Substitutions in an antibody Fv modelled against a Chloroflexota acyl carrier protein

Target, acyl carrier protein from Chloroflexota: MNGASILETTDTQITDKVRDVLAATFNVDASEVSPELEFGDLPQWDSMGHMDVMMALEESFGFEINAETISDLTSIALIVEHVNRKK

Starting Fv, numbered sequentially along each chain: VH: QVQLVQSGAEVKKPGASVKVSCRASGYTSSKSVRSWVRQAPGQGLEWMGWIFPGKGITDYSQKLQGRVTMTTDTSTNTVYMELRTLQSDDTAVYYCARDPSSASRYDDDEDDDVWGQGTTVTVSS VL: DVVMTQSPLSLPVTLGQPASISCRSSQSLLRSNGKIFLNWFQQGPGQSPRRLIYKNSNRASGVPDRFSGSGSGTDFTLKISRVEAEDVGVYYCMQEFLFKPTFGGGTKVEIK

In silico complex, binder last:
Amino acid sequence: MNGASILETTDTQITDKVRDVLAATFNVDASEVSPELEFGDLPQWDSMGHMDVMMALEESFGFEINAETISDLTSIALIVEHVNRKK
Amino acid sequence: QVQLVQSGAEVKKPGASVKVSCRASGYTSSKSVRSWVRQAPGQGLEWMGWIFPGKGITDYSQKLQGRVTMTTDTSTNTVYMELRTLQSDDTAVYYCARDPSSASRYDDDEDDDVWGQGTTVTVSS
Amino acid sequence: DVVMTQSPLSLPVTLGQPASISCRSSQSLLRSNGKIFLNWFQQGPGQSPRRLIYKNSNRASGVPDRFSGSGSGTDFTLKISRVEAEDVGVYYCMQEFLFKPTFGGGTKVEIK
Repeated sequence: MNGASILETTDTQITDKVRDVLAATFNVDASEVSPELEFGDLPQWDSMGHMDVMMALEESFGFEINAETISDLTSIALIVEHVNRKK
Repeated sequence: QVQLVQSGAEVKKPGASVKVSCRASGYTSSKSVRSWVRQAPGQGLEWMGWIFPGKGITDYSQKLQGRVTMTTDTSTNTVYMELRTLQSDDTAVYYCARDPSSASRYDDDEDDDVWGQGTTVTVSS
Repeated sequence: DVVMTQSPLSLPVTLGQPASISCRSSQSLLRSNGKIFLNWFQQGPGQSPRRLIYKNSNRASGVPDRFSGSGSGTDFTLKISRVEAEDVGVYYCMQEFLFKPTFGGGTKVEIK
């Protein structure tokens, strides 16, 4: 199996879903939520916004919110990586 | 206006425990992290830990891990900090604060930083 | 662990004159996105700490414009352009990324 194409498609789908979750959480258009977005890049992604993001991600993807995930999941890329490993 | 109101001063003997309360009055969000910071007489500020009241999630400083417990009562919008096995070097003013991190757009003009009045805990034999 | 080192530890100042406080971090605070989460706090005698500066150079609400913050990388400065009597107290720098602050040791500002 050449996994590169399948993995790329899966990552793109997960990245787009994460972007949509953040856009909905921040009440902004998805075009403002780039795949490279990090904590602090948007005014809405401040400390309180981060807790909103974490709760929305728990609801959407079912992963655990704890002190470690709160401190680690500070970019779209890191969130996508975590979702890919979650189970 | 949001205020954090802490319980009153305490005098304790070594080996005892203390539990300090911090009630938010006025508008506040259950999504706001509450942090605890202490300051020994004539010393600087020392972070103790934080609690996220909405989920009861906590993180404690490595120094205090095992001796500190933070809890919440969401019905009264109150968080608690309990420090056990007190020693004389635990004598300090204990502050609760709403998220001292860099909040910008949501609270920029009103609530960049909200601190309680402090609770003096004196540990003496 | 990030260590924050302030200098001087004590700063006697003359009313109406400028004052400058330095803060140094053990590692760069410049994030990959260009953000710097460096704060300055003021604590007057017998009072709770009060944030003066957030994100390196932004004044908090109600903070007079005589206070300014600057710096990048590992070196940061708080300046008071004209010291007033109400500015006495201890000043702390603090780095924080999502709820886990590290404070400097403080700089005590006193009027000569």

All structures and binding effects reported here came from computation, and none was measured.

1. Heavy-chain I57Y replaced a CDR-H2 isoleucine that packed against target Ile65, Asn66 and Ile70. Relative to the starting design, which served as the first reference, the substitution made the predicted interaction much weaker. No reliable pose was obtained, so no new contacts could be assigned. The larger, more polar tyrosine may have fitted poorly on this mostly aliphatic patch.

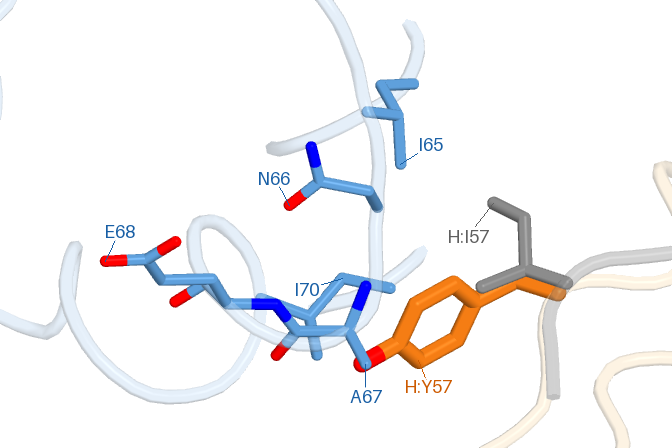
Heavy-chain I57Y laid onto the earlier pose near target Ile65, Asn66, Ala67, Glu68 and Ile70, with the old side chain gray, the new one orange and target residues blue. In every panel, a dashed line is a polar contact in that particular model; only those that persist from model to model count as bonds in the text.

2. Light-chain S32R and F99L were introduced together. Ser32 in CDR-L1 had hydrogen-bonded to target Glu38, and Phe99 in CDR-L3 had packed against target Ser47, Met51 and Ile70. All told, the mutant was predicted to bind far more weakly. Arg32 formed salt bridges with target Glu38 and Asp41 and bonded to the Glu36 backbone, while Leu99 no longer reached Ile70. The backbone hydrogen bond made by light-chain Asn33 moved from target Phe39 to Gly40. The new charge pairs may have come at the cost of a disturbed CDR-L1 fit, but the two substitutions were not separated.

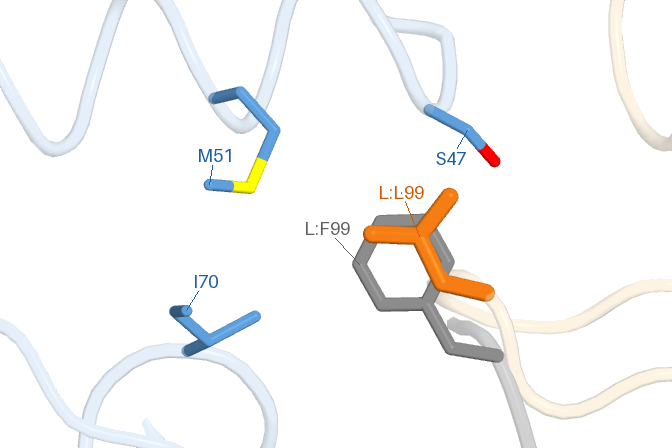
Light-chain F99L beside target Ser47, Met51 and Ile70.

3. Heavy-chain P100G was combined with light-chain F99L. Pro100 in CDR-H3 had no persistent target contact, whereas Phe99 lay against target Ser47, Met51 and Ile70. The pair was expected to improve binding, and this mutant became the reference. Gly100 only grazed target Asp46, and Leu99 only grazed Ser47 and Met51. Nearby, heavy-chain Ser101 gained a hydrogen bond to target Asp46 and packing on Met48, and heavy-chain Lys55 gained packing on Met55, although the salt bridge from heavy-chain Lys31 to Asp52 was lost. Glycine may have freed CDR-H3 to settle against the target, but neither substitution was tested alone.

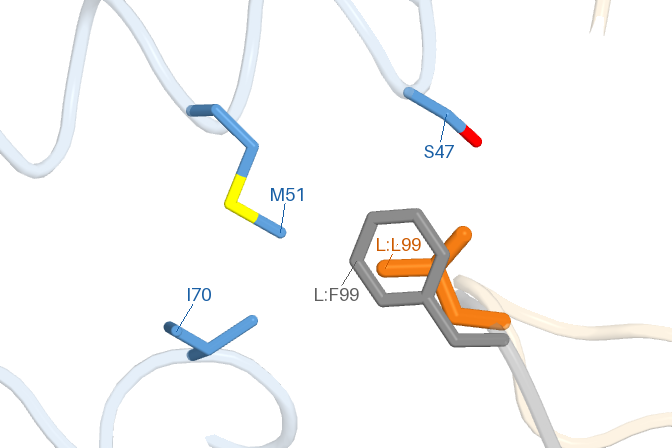
Light-chain F99L with target Ser47, Met51 and Ile70.

4. Heavy-chain K31Q and S102Y were made in the new reference. Lys31 in CDR-H1 now had no lasting target contact, while Ser102 in CDR-H3 bonded to the backbone of target Pro43 and, through its own backbone, to Asp46. For the binder carrying both, the predicted association was about on par with the reference, and neither was kept. Gln31 likewise made no lasting contact. Tyr102 lost the Pro43 bond but retained the one to Asp46, which did not require a serine side chain.

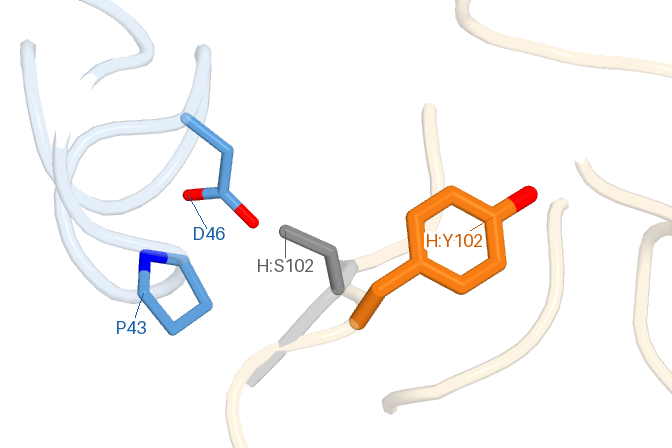
Heavy-chain S102Y near target Pro43 and Asp46.

5. Heavy-chain K55M removed the charge from a CDR-H2 lysine that formed a salt bridge with target Glu58 and packed on Met55 and Ile65. Relative to the reference, it made the modelled interaction much weaker. The Fv adopted a different pose, with the new methionine against target Phe39 and Thr74. Methionine has a similar reach to lysine but cannot pair with a carboxylate, suggesting that the Glu58 salt bridge helped orient the binder.

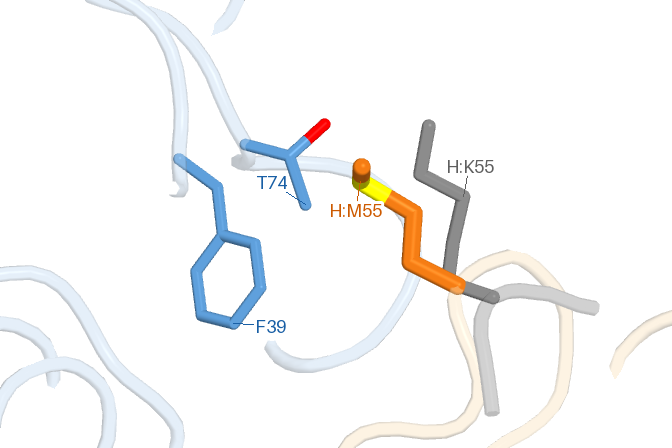
Heavy-chain K55M with target Phe39 and Thr74, the old binder laid onto the new pose.

6. Heavy-chain I57Y was paired with light-chain F37W. Ile57 had rested on target Ile65, Asn66, Ala67 and Ile70, and Phe37 in CDR-L1 on target Phe39. Overall, this mutant was computed to bind far more weakly, and it yielded no trustworthy pose. Both substitutions added bulk at existing packing contacts. Because I57Y alone had behaved similarly in the starting design, little could be inferred about tryptophan at position 37.

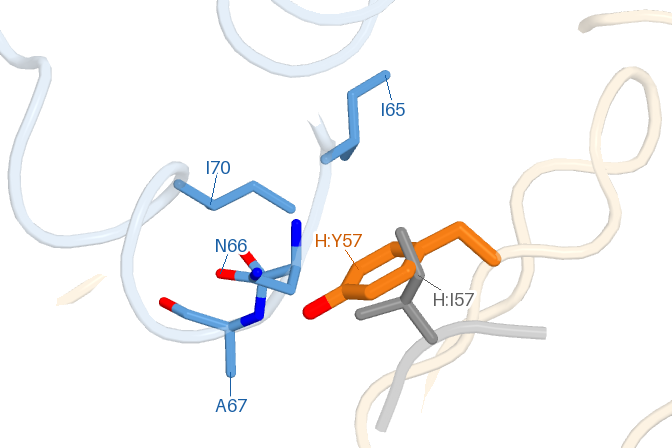
Heavy-chain I57Y beside target Ile65, Asn66, Ala67 and Ile70.

7. Heavy-chain S102Y was made alone, replacing the serine that bonded to target Pro43 and Asp46. It was expected to leave binding essentially as it was, and was not retained. Tyr102 again kept only the backbone hydrogen bond to Asp46. The position apparently had room for a ring without benefiting from one, and the resemblance to mutant 4 suggested that K31Q had also been close to neutral.

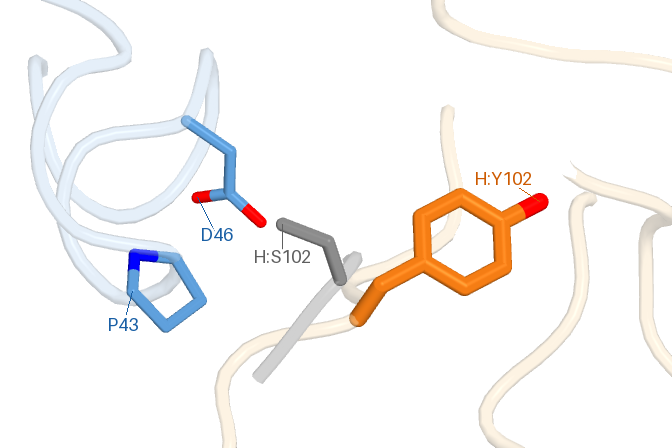
Heavy-chain S102Y with target Pro43 and Asp46.

8. Heavy-chain S101T was combined with light-chain K55R. Ser101 had hydrogen-bonded to target Asp46 and packed on Met48, while Lys55 in CDR-L2 only brushed target Gly40. For this binder, the predicted association was strongly disfavored relative to the reference. Thr101 lost the serine's contacts and merely grazed target Asp52, whereas Arg55 bonded to the backbone of target Gly40, Leu42, Pro43 and Trp45. The pose shifted, and heavy-chain Ile57 came away from target Asn66 and Ile70. Either substitution could have driven the shift, and the added hydrogen bonds apparently did not compensate for it.

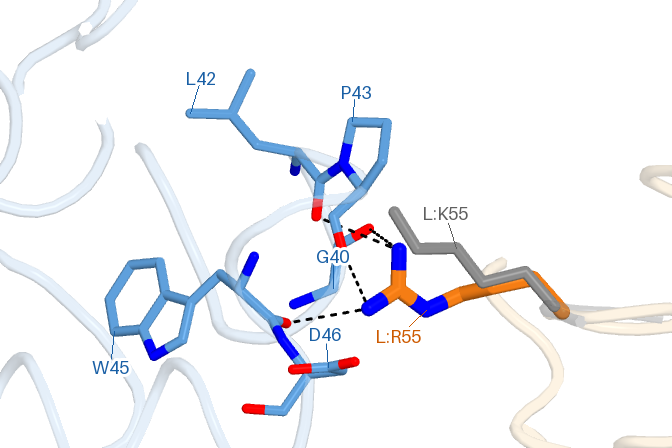
Light-chain K55R among target Gly40, Leu42, Pro43, Trp45 and Asp46, the old binder laid onto the new pose.

9. Light-chain N33S shortened a CDR-L1 asparagine that packed on target Glu38 and hydrogen-bonded to Asp41 and the Phe39 backbone. Compared with the reference, it made the predicted interaction much weaker. Ser33 retained only the Asp41 bond. The longer amide of asparagine could probably bridge the backbone and side chains of this target loop in a way that a hydroxyl could not.

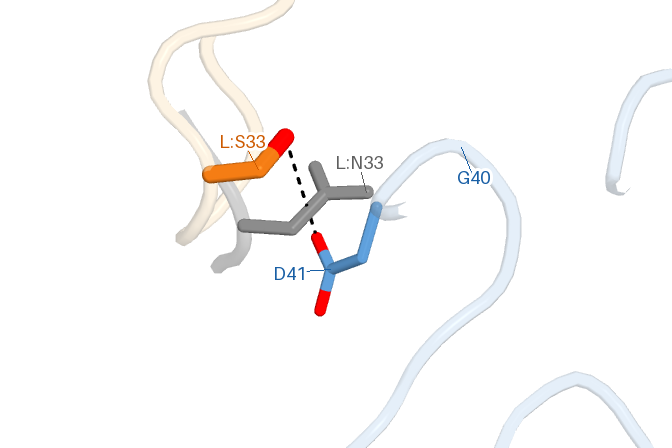
Light-chain N33S near target Gly40 and Asp41, the old binder laid onto the new pose.

10. Heavy-chain Y106L and light-chain L98W were introduced together. Tyr106 in CDR-H3 had hydrogen-bonded to target Asp52, and Leu98 in CDR-L3 had sat against target Phe39, His50 and Thr74. On balance, the mutant was predicted to bind far more weakly. The pose changed, leaving Leu106 without a stable contact and placing Trp98 on target Met51, Met54, Met55 and Ile65. Tryptophan may have been too large for the leucine's site, although loss of the tyrosine hydroxyl could also have contributed.

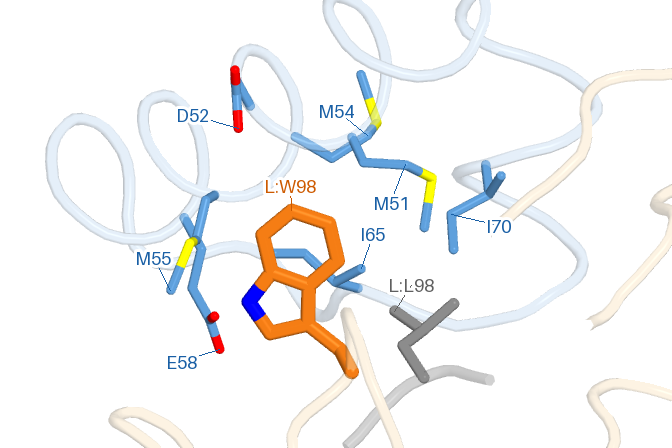
Light-chain L98W near target Met51, Met54, Met55 and Ile65, the old binder laid onto the new pose.

11. Light-chain N33P replaced the asparagine that engaged target Glu38, Phe39 and Asp41. It was expected to weaken binding greatly. Pro33 made no persistent contact, and the adjacent light-chain Ser32 lost its hydrogen bond to target Glu38. Proline offers no hydrogen-bond donor and restricts the backbone. Taken with N33S, this suggested that the asparagine amide was important for holding CDR-L1 on the target loop.

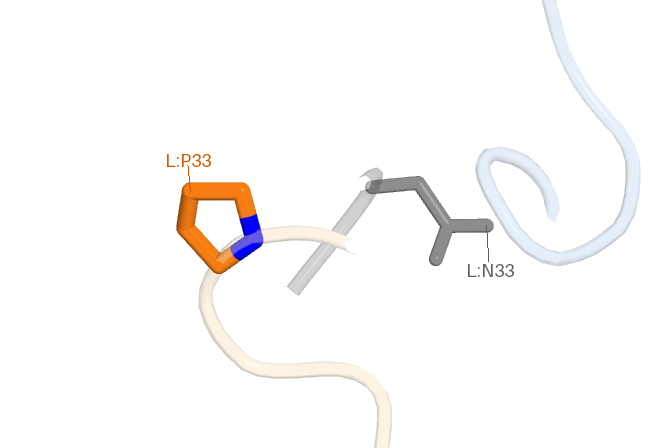
Light-chain N33P, the old binder laid onto the new pose, with no target residue close enough to be drawn.

12. Heavy-chain F52I was paired with heavy-chain S101H. Phe52 in CDR-H2 had covered target Met51 and Met55, and Ser101 had contacted target Asp46 and Met48. The computed association of this binder was strongly disfavored relative to the reference. Ile52 reached only Met51, His101 kept the Met48 packing without the Asp46 bond, and heavy-chain Ile57 lost target Ile70. Methionines pack well against aromatic rings, so removing the phenylalanine was a plausible cause, but its effect was not isolated.

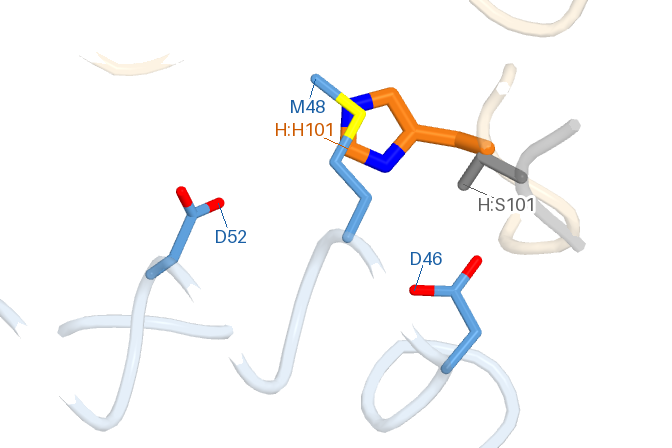
Heavy-chain S101H beside target Asp46, Met48 and Asp52.

13. Heavy-chain D109R was combined with light-chain L98F. Asp109 in CDR-H3 had no steady target contact, while Leu98 packed on target Phe39, His50 and Thr74. Relative to the reference, the pair made the modelled interaction much weaker. Arg109 also stayed off the target, and Phe98 lay on Ser71 and Thr74, having lost Phe39 and His50. As with tryptophan, an aromatic ring seemed unable to take the leucine's place, though an indirect effect of the charge reversal on CDR-H3 could not be excluded.

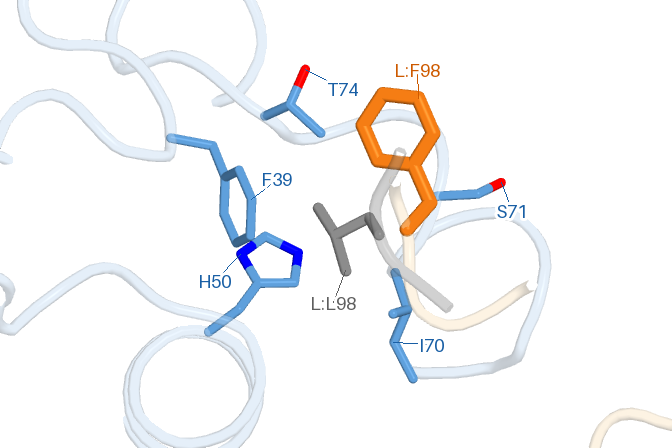
Light-chain L98F with target Phe39, His50, Ile70, Ser71 and Thr74.

14. Heavy-chain T58I and Y106L were made together. Thr58 in CDR-H2 had only skimmed target Ala67, and Tyr106 had bonded to target Asp52. All told, the mutant was predicted to bind more weakly. Ile58 remained marginal and Leu106 had no lasting contact, while heavy-chain Ser101 and Ala103 lost their packing on target Met48 and Gln44, respectively. Removing the tyrosine may have loosened CDR-H3, but T58I could not be ruled out. The decline was smaller than in mutant 10, consistent with an added cost from L98W there.

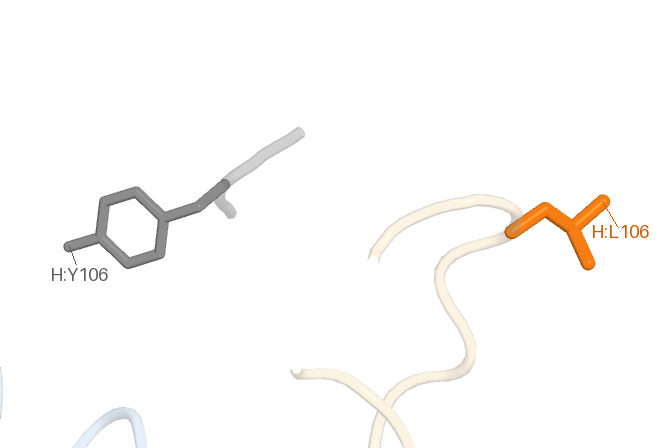
Heavy-chain Y106L, the old binder laid onto the new pose, with no target residue near enough to be drawn.

15. Heavy-chain S102P replaced the serine that hydrogen-bonded to target Pro43 and Asp46. It was expected to leave binding about the same, and was not carried forward. Pro102, which lacks a backbone NH, made no persistent contact, and heavy-chain Ala103 lost its packing on target Gln44. Since both tyrosine and proline were tolerated, the hydrogen bonds at position 102 probably contributed little in this reference.

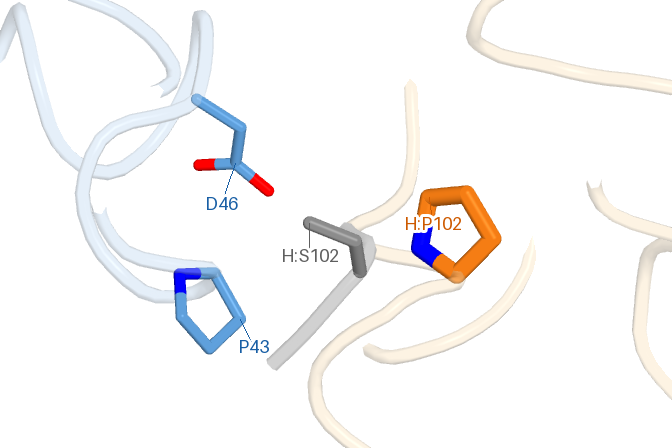
Heavy-chain S102P near target Pro43 and Asp46.

16. Heavy-chain S32E altered a CDR-H1 serine that made only glancing contact with target Met48. For the binder carrying it, the predicted association was disfavored relative to the reference. Glu32 packed on Met48, while heavy-chain Ala103 came away from target Gln44. These contacts did not explain the result, since the same loss had been tolerated in mutant 15. Adding negative charge toward an already acidic surface was one possible cause.

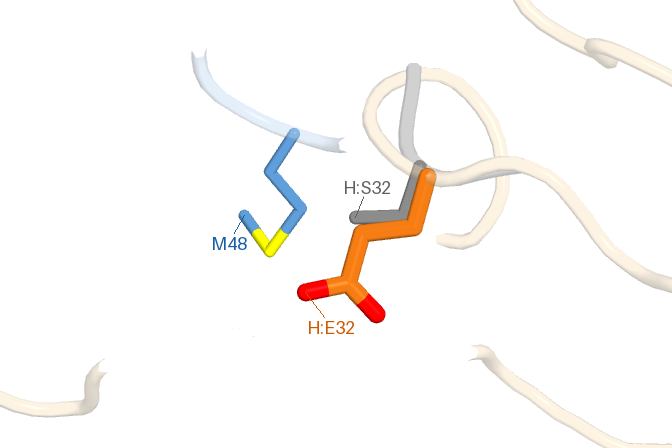
Heavy-chain S32E beside target Met48.

17. Light-chain L98E put a carboxylate in place of the leucine that packed on target Phe39, His50 and Thr74. Against the reference, it made the predicted interaction much weaker, and no dependable pose emerged. Burying a charge at this packing site was probably costly. Together with the tryptophan and phenylalanine mutants, this single substitution pointed to a preference for a medium-sized aliphatic side chain.

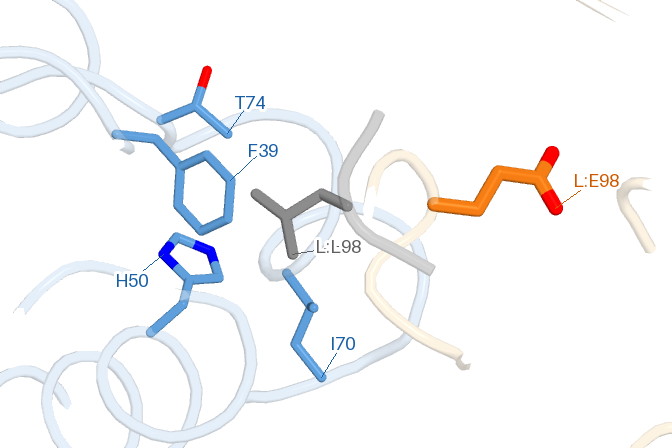
Light-chain L98E with target Phe39, His50, Ile70 and Thr74.

18. Heavy-chain S101R replaced the serine that bonded to target Asp46 and packed on Met48. Overall, the mutant was predicted to bind more strongly, and it became the reference. Arg101 kept the Met48 packing and formed a salt bridge with target Asp52, while heavy-chain Ser102 gained a further hydrogen bond to Asp46. Arginine probably suited the site because its aliphatic stem could lie along the methionine while its charged tip reached the aspartate. The threonine and histidine tried here in double mutants had formed no such bridge.

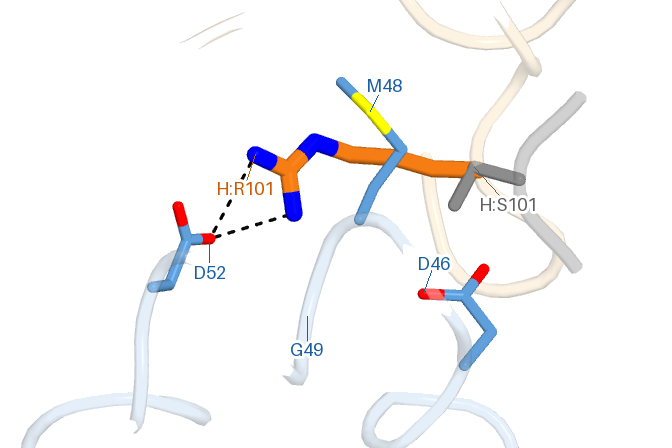
Heavy-chain S101R among target Asp46, Met48, Gly49 and Asp52.

Mutant 18 was the best design overall, with a confidently modelled interface and stronger predicted binding than the starting Fv. It carried heavy-chain P100G and S101R and light-chain F99L.

Final Fv: VH: QVQLVQSGAEVKKPGASVKVSCRASGYTSSKSVRSWVRQAPGQGLEWMGWIFPGKGITDYSQKLQGRVTMTTDTSTNTVYMELRTLQSDDTAVYYCARDGRSASRYDDDEDDDVWGQGTTVTVSS VL: DVVMTQSPLSLPVTLGQPASISCRSSQSLLRSNGKIFLNWFQQGPGQSPRRLIYKNSNRASGVPDRFSGSGSGTDFTLKISRVEAEDVGVYYCMQEFLLKPTFGGGTKVEIK

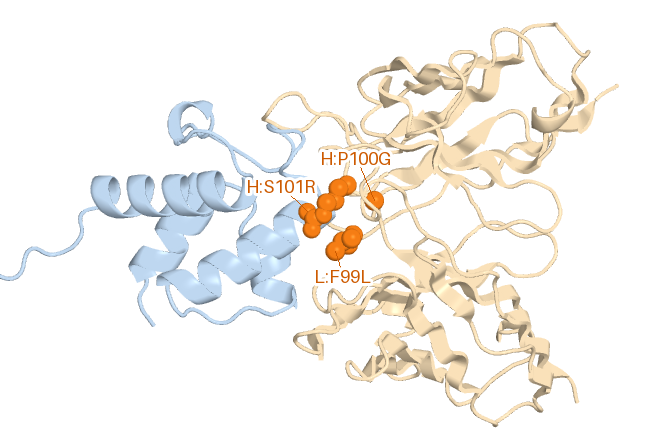
The whole final complex, with the target pale blue, the binder pale orange and the side chains that differ from the start as orange spheres.

The predictions favored a binder that covered the target's nonpolar patches with closely fitting side chains and met its acidic residues at specific points. In the heavy chain, this meant positive charges at Arg101 for target Asp52 and Lys55 for target Glu58, and a compact aliphatic Ile57 against target Ile65 and Ile70. Double mutants gave less direct support for an aromatic Phe52 over target Met51 and Met55 and for keeping Tyr106. In the light chain, the predictions favored the amide of Asn33 on the target loop from Glu38 to Asp41, and Leu98 against target Phe39, His50 and Thr74, with Phe37 and Phe97 also packing on Phe39. Heavy-chain Gly100 and light-chain Leu99 were favored as a pair, while heavy-chain positions 31 and 102 tolerated the changes tried.

The predictions disfavored tyrosine at heavy-chain 57, loss of the charge at heavy-chain 55, glutamate at heavy-chain 32, serine or proline at light-chain 33, and an acidic or, less certainly, aromatic residue at light-chain 98. Arginine was not favored everywhere, since mutants carrying it at light-chain 32 or 55 gained polar contacts yet had much weaker predicted binding. It was favored at heavy-chain 101, where it reached an acidic partner while the surrounding packing stayed largely intact.